# Refining a minibinder against a Roseobacteraceae porin

The target was a porin domain-containing protein from Roseobacteraceae, possibly represented by just one domain.

Target sequence: MSAFALLPSAALSDGLFAQLDASRSTTTGVLSVERGNLSYAMSLSGYTGGADLNASLTYKFVLGEAAPVTFRIGPAFQYEGLATPKFGVRVIAEHYRPTTFGHVFLLGEFTSIDTGYFGLLTVGFNEPDIDFEFTVQGDDDGYFDQSIAATYGLPNNATRLRLGYRFQSREVFAGVSLNTF

Starting minibinder, 72 residues: SEELAKALTRLIRRLGKNGASDETVARAREAYLVMVAAGETDPDEMVEEIEEIIELDDEEFKAALERILRRR

Structure prediction before any mutation:
Amino acid sequence: MSAFALLPSAALSDGLFAQLDASRSTTTGVLSVERGNLSYAMSLSGYTGGADLNASLTYKFVLGEAAPVTFRIGPAFQYEGLATPKFGVRVIAEHYRPTTFGHVFLLGEFTSIDTGYFGLLTVGFNEPDIDFEFTVQGDDDGYFDQSIAATYGLPNNATRLRLGYRFQSREVFAGVSLNTF
Amino acid sequence: SEELAKALTRLIRRLGKNGASDETVARAREAYLVMVAAGETDPDEMVEEIEEIIELDDEEFKAALERILRRR
């Protein structure tokens, strides 16, 4: 029995996640592509007065059988304010759990760049096909934000329309996501 | 000077990500220019002073800038 036999038997599937959110002051795009155990991610966030570009390459491994947790770790890059390049490490932990009504998804992220963090809780329902999202995020430079969103699945099972609210900026945002996983 | 500009960029990033208005960002940039003209060299002190004054009303903000400029 090799160490690889301890990974869950669920297929390590390739996929793409893309998301675009817009509010009055902020527009954020995210793109993540997974090939095997590698995930390539980037984001661009335009806010009043500036923008940040983020990128990372992370390796995935899964722990546990009954309640598996996916971990990702790898190098990260940020072009902060389109002025200052920074390099660091990104670590992600995620857990998906199917339920009788749909699913629950938890994601936590840490990066050494600016001691950044992000947390997501999704409670998704099968009927109607609506997910509720709650997020927190921030860094070591006084940034902090919380949000709530509702998303609605389109018939193609990959696209969701998004509507939400950011508490600290007091802004409504709308968006769209594509998830082929 | 490069450290002051870097500190301003990080301040504007924090303000912008928290939903600051165009006016608030413009005030932060204006205060930066006045503080550089007044001889400011400490980026932490600069950011602290800017944050103290950018939410004042227009007259109080202009008065604060004049006070800062006069101390040179």
């Amino acid at each position: 029995m090799s160490a690889f036999a301890l990974l869950p038997s669920a297929a390590l599937s390739d996929g793409l996640f893309a998301q675009l959110d817009a509010s009055r002051s902020t527009t954020t795009g995210v793109l993540s592509v997974e090939r095997g155990n590698l995930s390539y991610a980037m984001s661009l966030s335009g806010y009043t007065g500036g923008a940040d570009l983020n990128a990372s390459l992370t390796y995935k491994f899964v722990l546990g059988e009954a309640a598996p947790v996916t971990f990702r770790i790898g190098p990260a890059f940020q072009y902060e304010g389109l002025a200052t390049p920074k390099f660091g490490v990104r670590v992600i932990a995620e857990h998906y759990r199917p339920t009788t009504f749909g699913h629950v998804f938890l994601l936590g992220e840490f990066t050494s760049i600016d001691t950044g963090y992000f947390g997501l809780l999704t409670v998704g329902f099968n009927e109607p096909d609506i997910d509720f999202e709650f997020t927190v995020q921030g860094d070591d430079d006084g940034y902090f934000d919380q949000s709530i969103a509702a998303t609605y699945g389109l018939p193609n099972n990959a696209t969701r329309l998004r509507l939400g609210y950011r508490f600290q900026s007091r802004e409504v945002f709308a968006g769209v996501s594509l998830n082929t996983f | 000077s490069e450290e002051l500009a870097k500190a301003l960029t990080r301040l504007i990033r924090r303000l912008g990500k928290n939903g600051a208005s165009d006016e608030t960002v413009a005030r932060a940039r204006e205060a930066y220019l006045v503080m550089v003209a007044a001889g400011e060299t400490d980026p932490d002190e600069m950011v602290e002073e800017i944050e103290e004054i950018i939410e004042l009303d227009d007259e109080e903000f202009k008065a604060a800038l004049e006070r800062i400029l006069r101390r040179r």

The site spanned strands and loops of the target, combining acidic residues (including Asp52, Glu80, Asp114 and Asp139 to Asp141) with aromatic Tyr47 and Tyr143 and basic Lys86. The binder met it mainly through helix 1. All structures and binding outcomes here were computed, not measured. Each variant was built on, and compared with, the best design so far, called the working design.

## 1. p.Asn18Gln

In mutant p.Asn18Gln, predicted target binding was diminished. In helix 1, binder Asn18 had only grazed the target, whereas glutamine lay against target Tyr143 and made backbone-mediated hydrogen bonds with Phe144 and Ser169. These added contacts did not explain the decline.

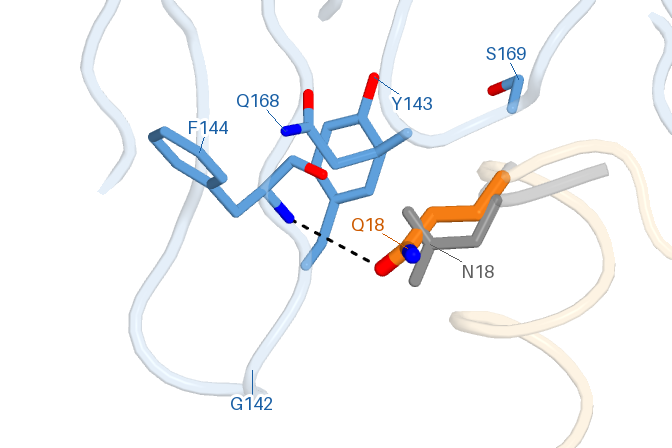
Replacement p.Asn18Gln, with the old side chain gray, the new one orange, and target Tyr143, Phe144 and Ser169 blue. Throughout, dashed lines are the polar contacts of just the one model drawn; only those that persist from model to model count as bonds in the text.

## 2. p.Arg13Asn/p.Gly16Phe/p.Asn18Trp/p.Ser21His

Modelled binding after p.Arg13Asn/p.Gly16Phe/p.Asn18Trp/p.Ser21His, in helix 1 and the following loop, moved sharply downward. The binder could not be placed reliably. Losing the salt bridges from its Arg13 to target Asp52, Glu80, Asp114 and Asp139 was a plausible cause, but so was the added bulk elsewhere.

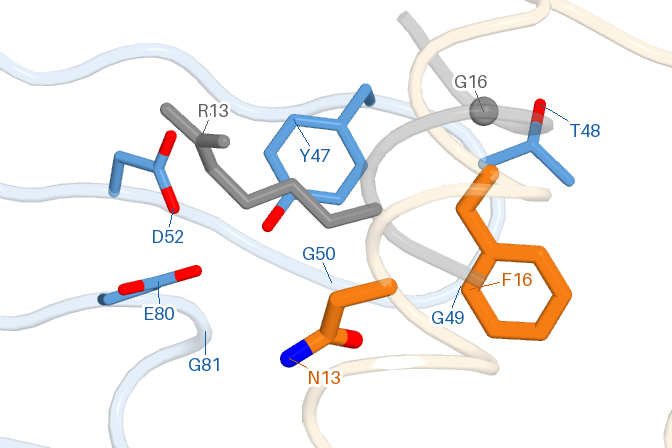
Replacements p.Arg13Asn/p.Gly16Phe laid onto the earlier pose, near target Tyr47, Thr48, Asp52 and Glu80.

## 3. p.Lys17Tyr

All told, the p.Lys17Tyr variant was predicted to bind more strongly, and it became the working design. The helix 1 lysine had touched target Tyr47 and Tyr143 and formed a salt bridge with Asp52. Tyrosine kept those neighbors, hydrogen-bonded to Asp52 and also reached target Thr26 and Ser45. Its broader packing probably outweighed the lost charge pair.

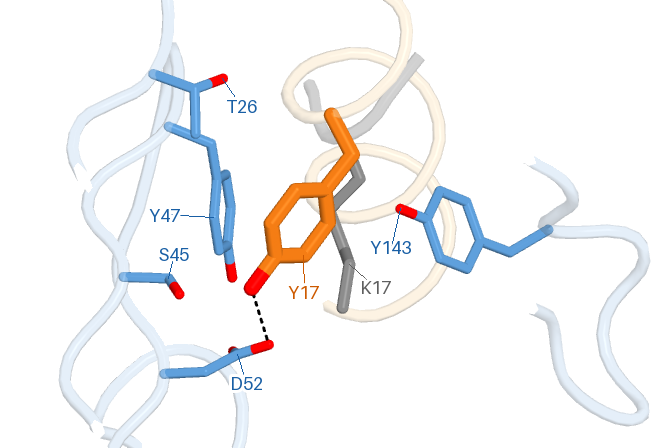
Replacement p.Lys17Tyr among target Thr26, Ser45, Tyr47, Asp52 and Tyr143.

## 4. p.Ile12Lys

With p.Ile12Lys, recognition of the target was expected to deteriorate severely. Binder Ile12, in helix 1, had rested against target Gly49, and the variant had no dependable binding arrangement. A long, charged side chain may have suited this close backbone contact poorly.

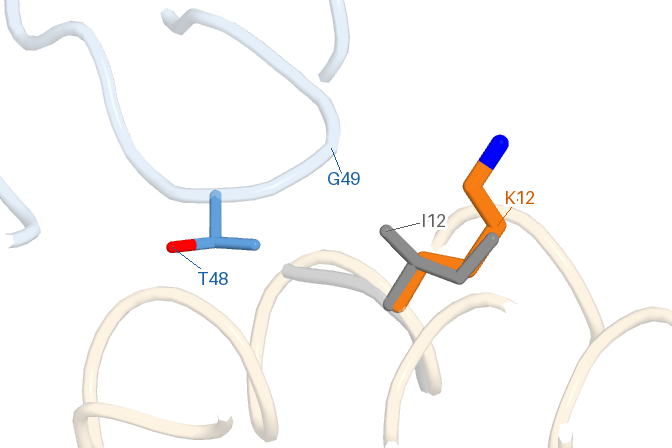
Replacement p.Ile12Lys beside target Thr48 and Gly49.

## 5. p.Lys6Asp

Mutant p.Lys6Asp showed enhanced predicted binding and was carried forward. The helix 1 lysine had leaned on target Thr84, whereas aspartate formed a salt bridge with target Lys86. That pairing apparently outweighed both the nearby negative charge of target Glu80 and the loss of its bridge to binder Arg10.

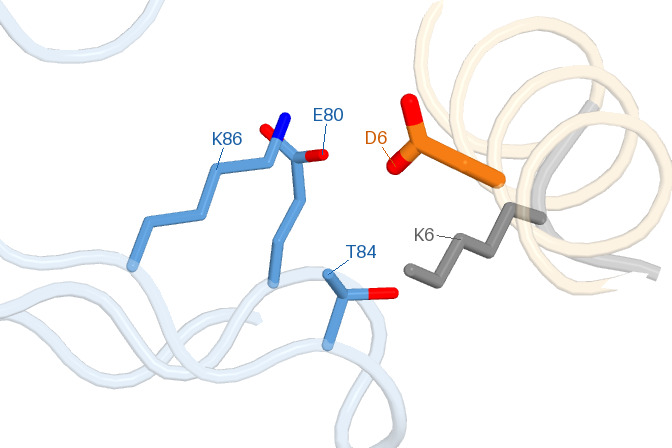
Replacement p.Lys6Asp with target Glu80, Thr84 and Lys86.

## 6. p.Arg10Tyr

Per the model, binding after p.Arg10Tyr fell far below that of the working design. From helix 1, binder Arg10 had formed salt bridges with target Asp114, Asp139 and Asp140. Neutral tyrosine could not replace them, which may be why no trustworthy complex emerged.

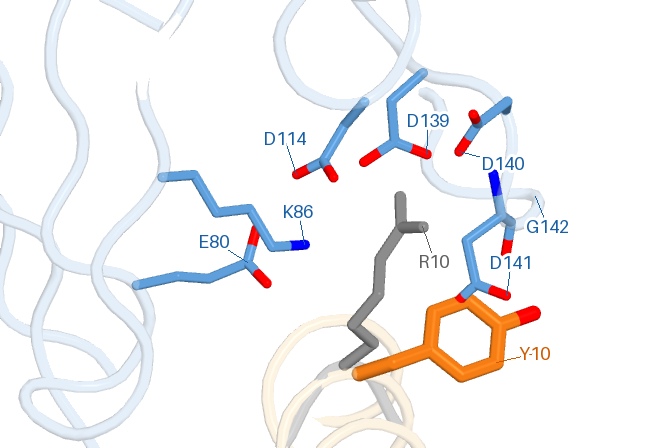
Replacement p.Arg10Tyr laid onto the earlier pose, near target Asp114, Asp139, Asp140 and Asp141.

## 7. p.Ala5Glu/p.Arg14Lys/p.Asp22Glu/p.Arg27Lys

Overall, the p.Ala5Glu/p.Arg14Lys/p.Asp22Glu/p.Arg27Lys variant bound more strongly in the prediction, and all four replacements were kept. In helix 1, Lys14 retained arginine's contacts with target Gly142, Tyr143 and the Asp141 backbone, but not its salt bridge to Asp141. Binder positions 5 (helix 1) and 27 (helix 2) still lacked steady contacts, and position 22 (helix 2) still skimmed target Thr48, which lost its hydrogen bond to the backbone of binder Ala20. The contacts did not explain the gain, and no single replacement could be credited.

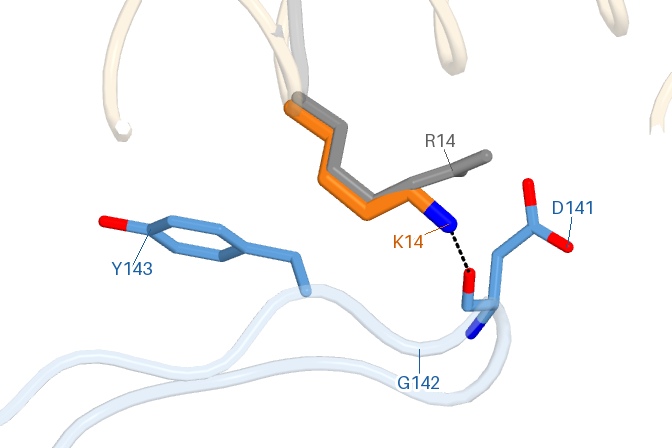
Replacement p.Arg14Lys beside target Asp141, Gly142 and Tyr143.

## 8. p.Arg13Gly

Once p.Arg13Gly was made, computed recognition deteriorated greatly. Binder Arg13 had lain against target Tyr47 and Glu80 and paired with Asp52 and Asp139. Glycine removed that side chain and may also have loosened helix 1. The binder's placement became uncertain.

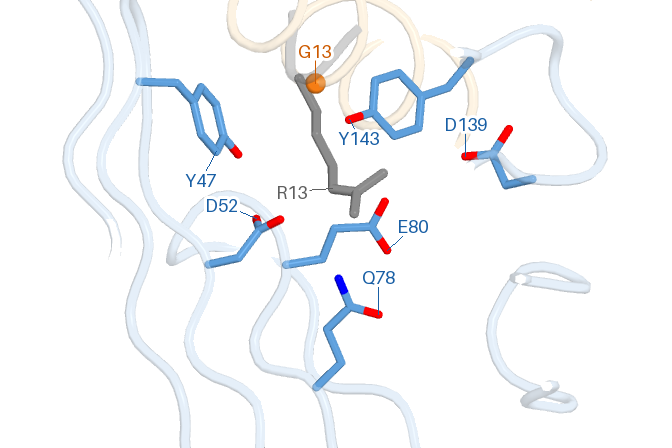
Replacement p.Arg13Gly laid onto the earlier pose, near target Tyr47, Asp52, Glu80 and Asp139.

## 9. p.Arg10Tyr

In mutant p.Arg10Tyr, now made on the updated working design, predicted binding was again greatly diminished. This time the tyrosine could be placed, touching target Glu80 and Asp141 and hydrogen-bonding to Asp139. That seemed a poor exchange for arginine's salt bridges, and the bridge from binder Asp6 to target Lys86 disappeared too.

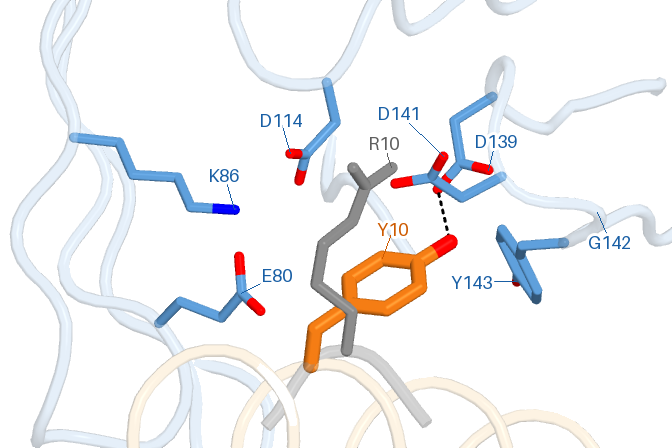
Replacement p.Arg10Tyr with target Glu80, Lys86, Asp139 and Asp141.

## 10. p.Gly16Thr

Modelled binding after p.Gly16Thr moved steeply downward. Binder Gly16, in helix 1, had brushed target Ser25, Thr26, Tyr47 and Thr48. With threonine no reliable fit was found, suggesting too little room for a branched side chain.

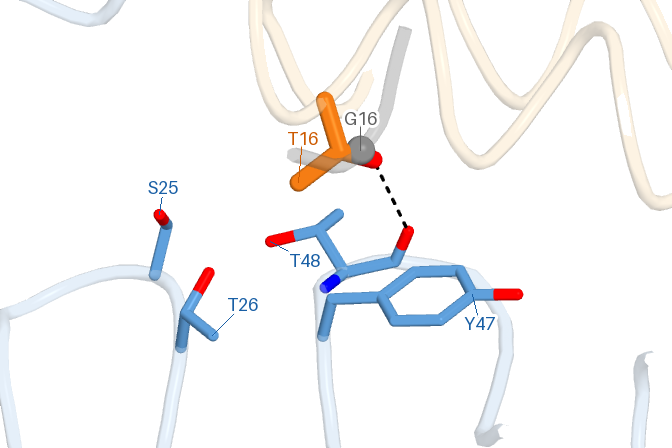
Replacement p.Gly16Thr facing target Ser25, Thr26, Tyr47 and Thr48.

## 11. p.Ile12Thr

On balance, the p.Ile12Thr variant was predicted to bind more weakly. Threonine preserved the contact with target Gly49 but offered less nonpolar surface. Together with the larger loss for lysine, this suggested a hydrophobic preference at binder position 12.

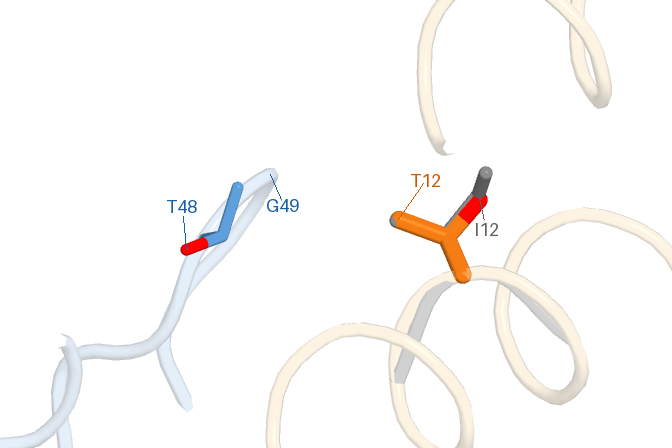
Replacement p.Ile12Thr beside target Thr48 and Gly49.

## 12. p.Arg13Trp

With p.Arg13Trp, recognition was expected to worsen drastically. No convincing complex was obtained. Tryptophan offered bulk but no charge to pair with target Asp52 and Asp139, so size alone apparently could not stand in for arginine.

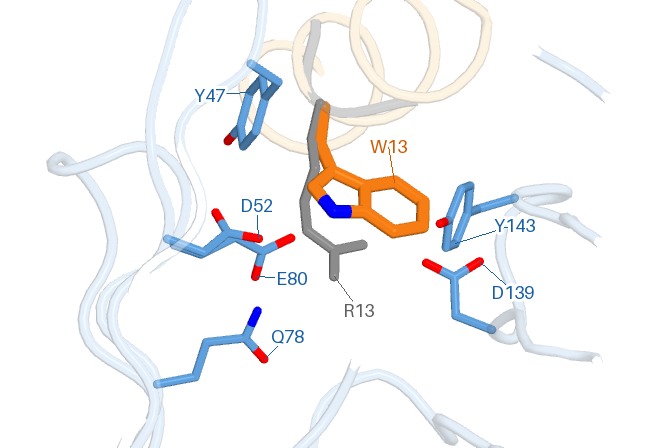
Replacement p.Arg13Trp laid onto the earlier pose, near target Tyr47, Asp52, Glu80 and Asp139.

## 13. p.Val25Met

Mutant p.Val25Met had diminished predicted binding. Both side chains met target Thr48 from helix 2, so the contacts gave no clear reason. Compact, branched valine may have fitted better than flexible methionine.

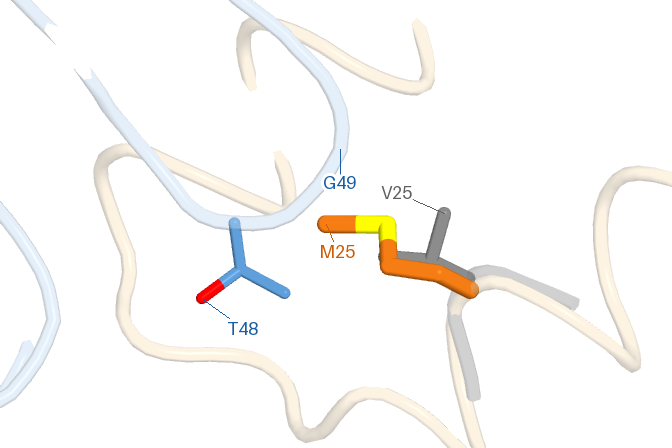
Replacement p.Val25Met near target Thr48 and Gly49.

## 14. p.Arg10Glu

Per the model, binding after p.Arg10Glu dropped by a large margin. Glutamate paired with target Lys86, which lost its bridge to binder Asp6. It also put negative charge beside target Glu80, Asp114 and Asp141, probably turning attraction to this acidic patch into repulsion.

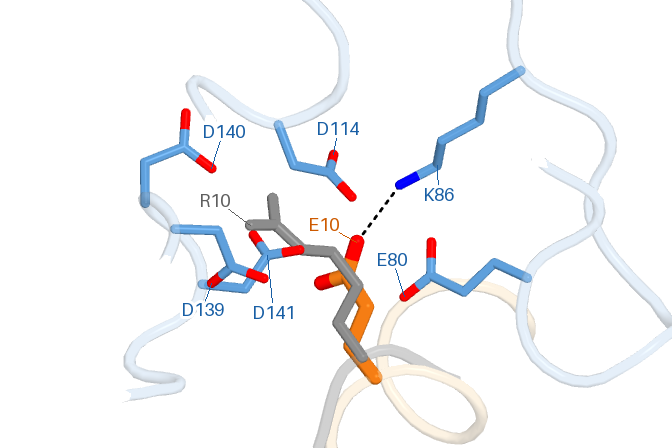
Replacement p.Arg10Glu among target Glu80, Lys86, Asp114 and Asp141.

## 15. p.Lys14Arg/p.Asn18Gln/p.Val25Ile/p.Ile53Leu

All told, the p.Lys14Arg/p.Asn18Gln/p.Val25Ile/p.Ile53Leu variant was predicted to bind about as well as the working design, and it was not adopted. Binder Arg14 regained a salt bridge to target Asp141 while binder Arg10 lost its own, possibly an even trade. Glutamine touched target Gln168 more lightly than asparagine had, the new isoleucine still met target Thr48, and binder position 53, in helix 3, made no steady contact. Opposing effects could have cancelled.

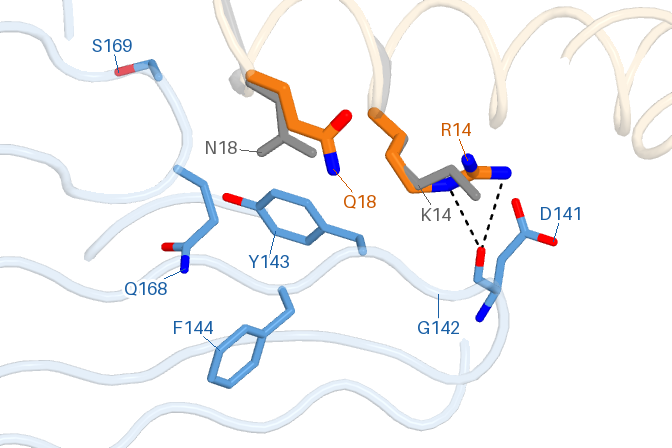
Replacements p.Lys14Arg/p.Asn18Gln with target Asp141, Tyr143, Gln168 and Ser169.

## 16. p.Tyr17Trp

When p.Tyr17Trp was made, predicted recognition deteriorated. Tryptophan kept the packing against target Thr26, Ser45, Tyr47 and Tyr143 and extended it to Arg166, but lost the hydrogen bond to Asp52. This suggested that tyrosine's hydroxyl mattered more than a larger ring.

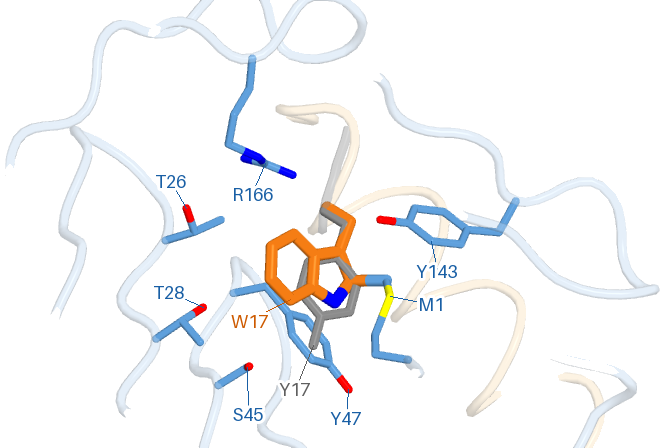
Replacement p.Tyr17Trp among target Thr26, Ser45, Tyr47, Tyr143 and Arg166.

## The final design and what the predictions favored

The best design carried p.Ala5Glu/p.Lys6Asp/p.Arg14Lys/p.Lys17Tyr/p.Asp22Glu/p.Arg27Lys, from variants 3, 5 and 7. Its interface was modelled with confidence, and its predicted binding was far better than at the start.

Final sequence: SEELEDALTRLIRKLGYNGASEETVAKAREAYLVMVAAGETDPDEMVEEIEEIIELDDEEFKAALERILRRR

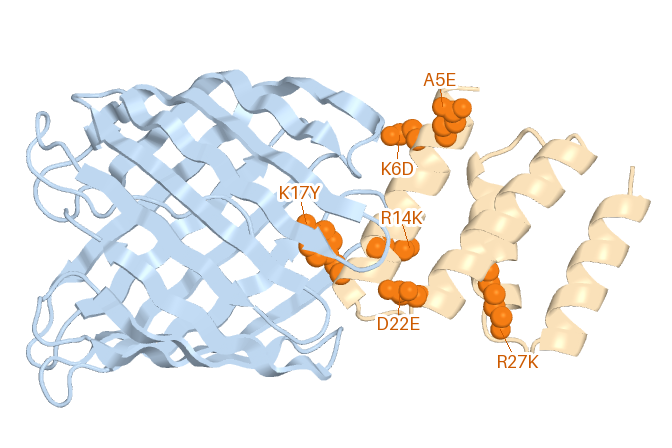
The final complex, with the target pale blue, the binder pale orange, and side chains differing from the start as orange spheres.

The predictions favored arginine at binder positions 10 and 13, facing the target's aspartates, and tyrosine at 17, combining aromatic packing with a hydrogen bond to target Asp52. Aspartate at binder position 6 complemented target Lys86, while either lysine or arginine appeared workable at 14. Along the target's Tyr47 to Gly49 stretch, they favored binder Gly16 and branched, nonpolar Ile12 and Val25, with binder Arg29, never varied, supplying a hydrogen bond to the target backbone.

They disfavored removing or reversing the charge at binder position 10, removing it at 13, adding bulk at 16 and placing polar residues at 12. Tryptophan at 17, glutamine alone at 18 and methionine at 25 carried smaller but clear predicted costs, even where they added contacts.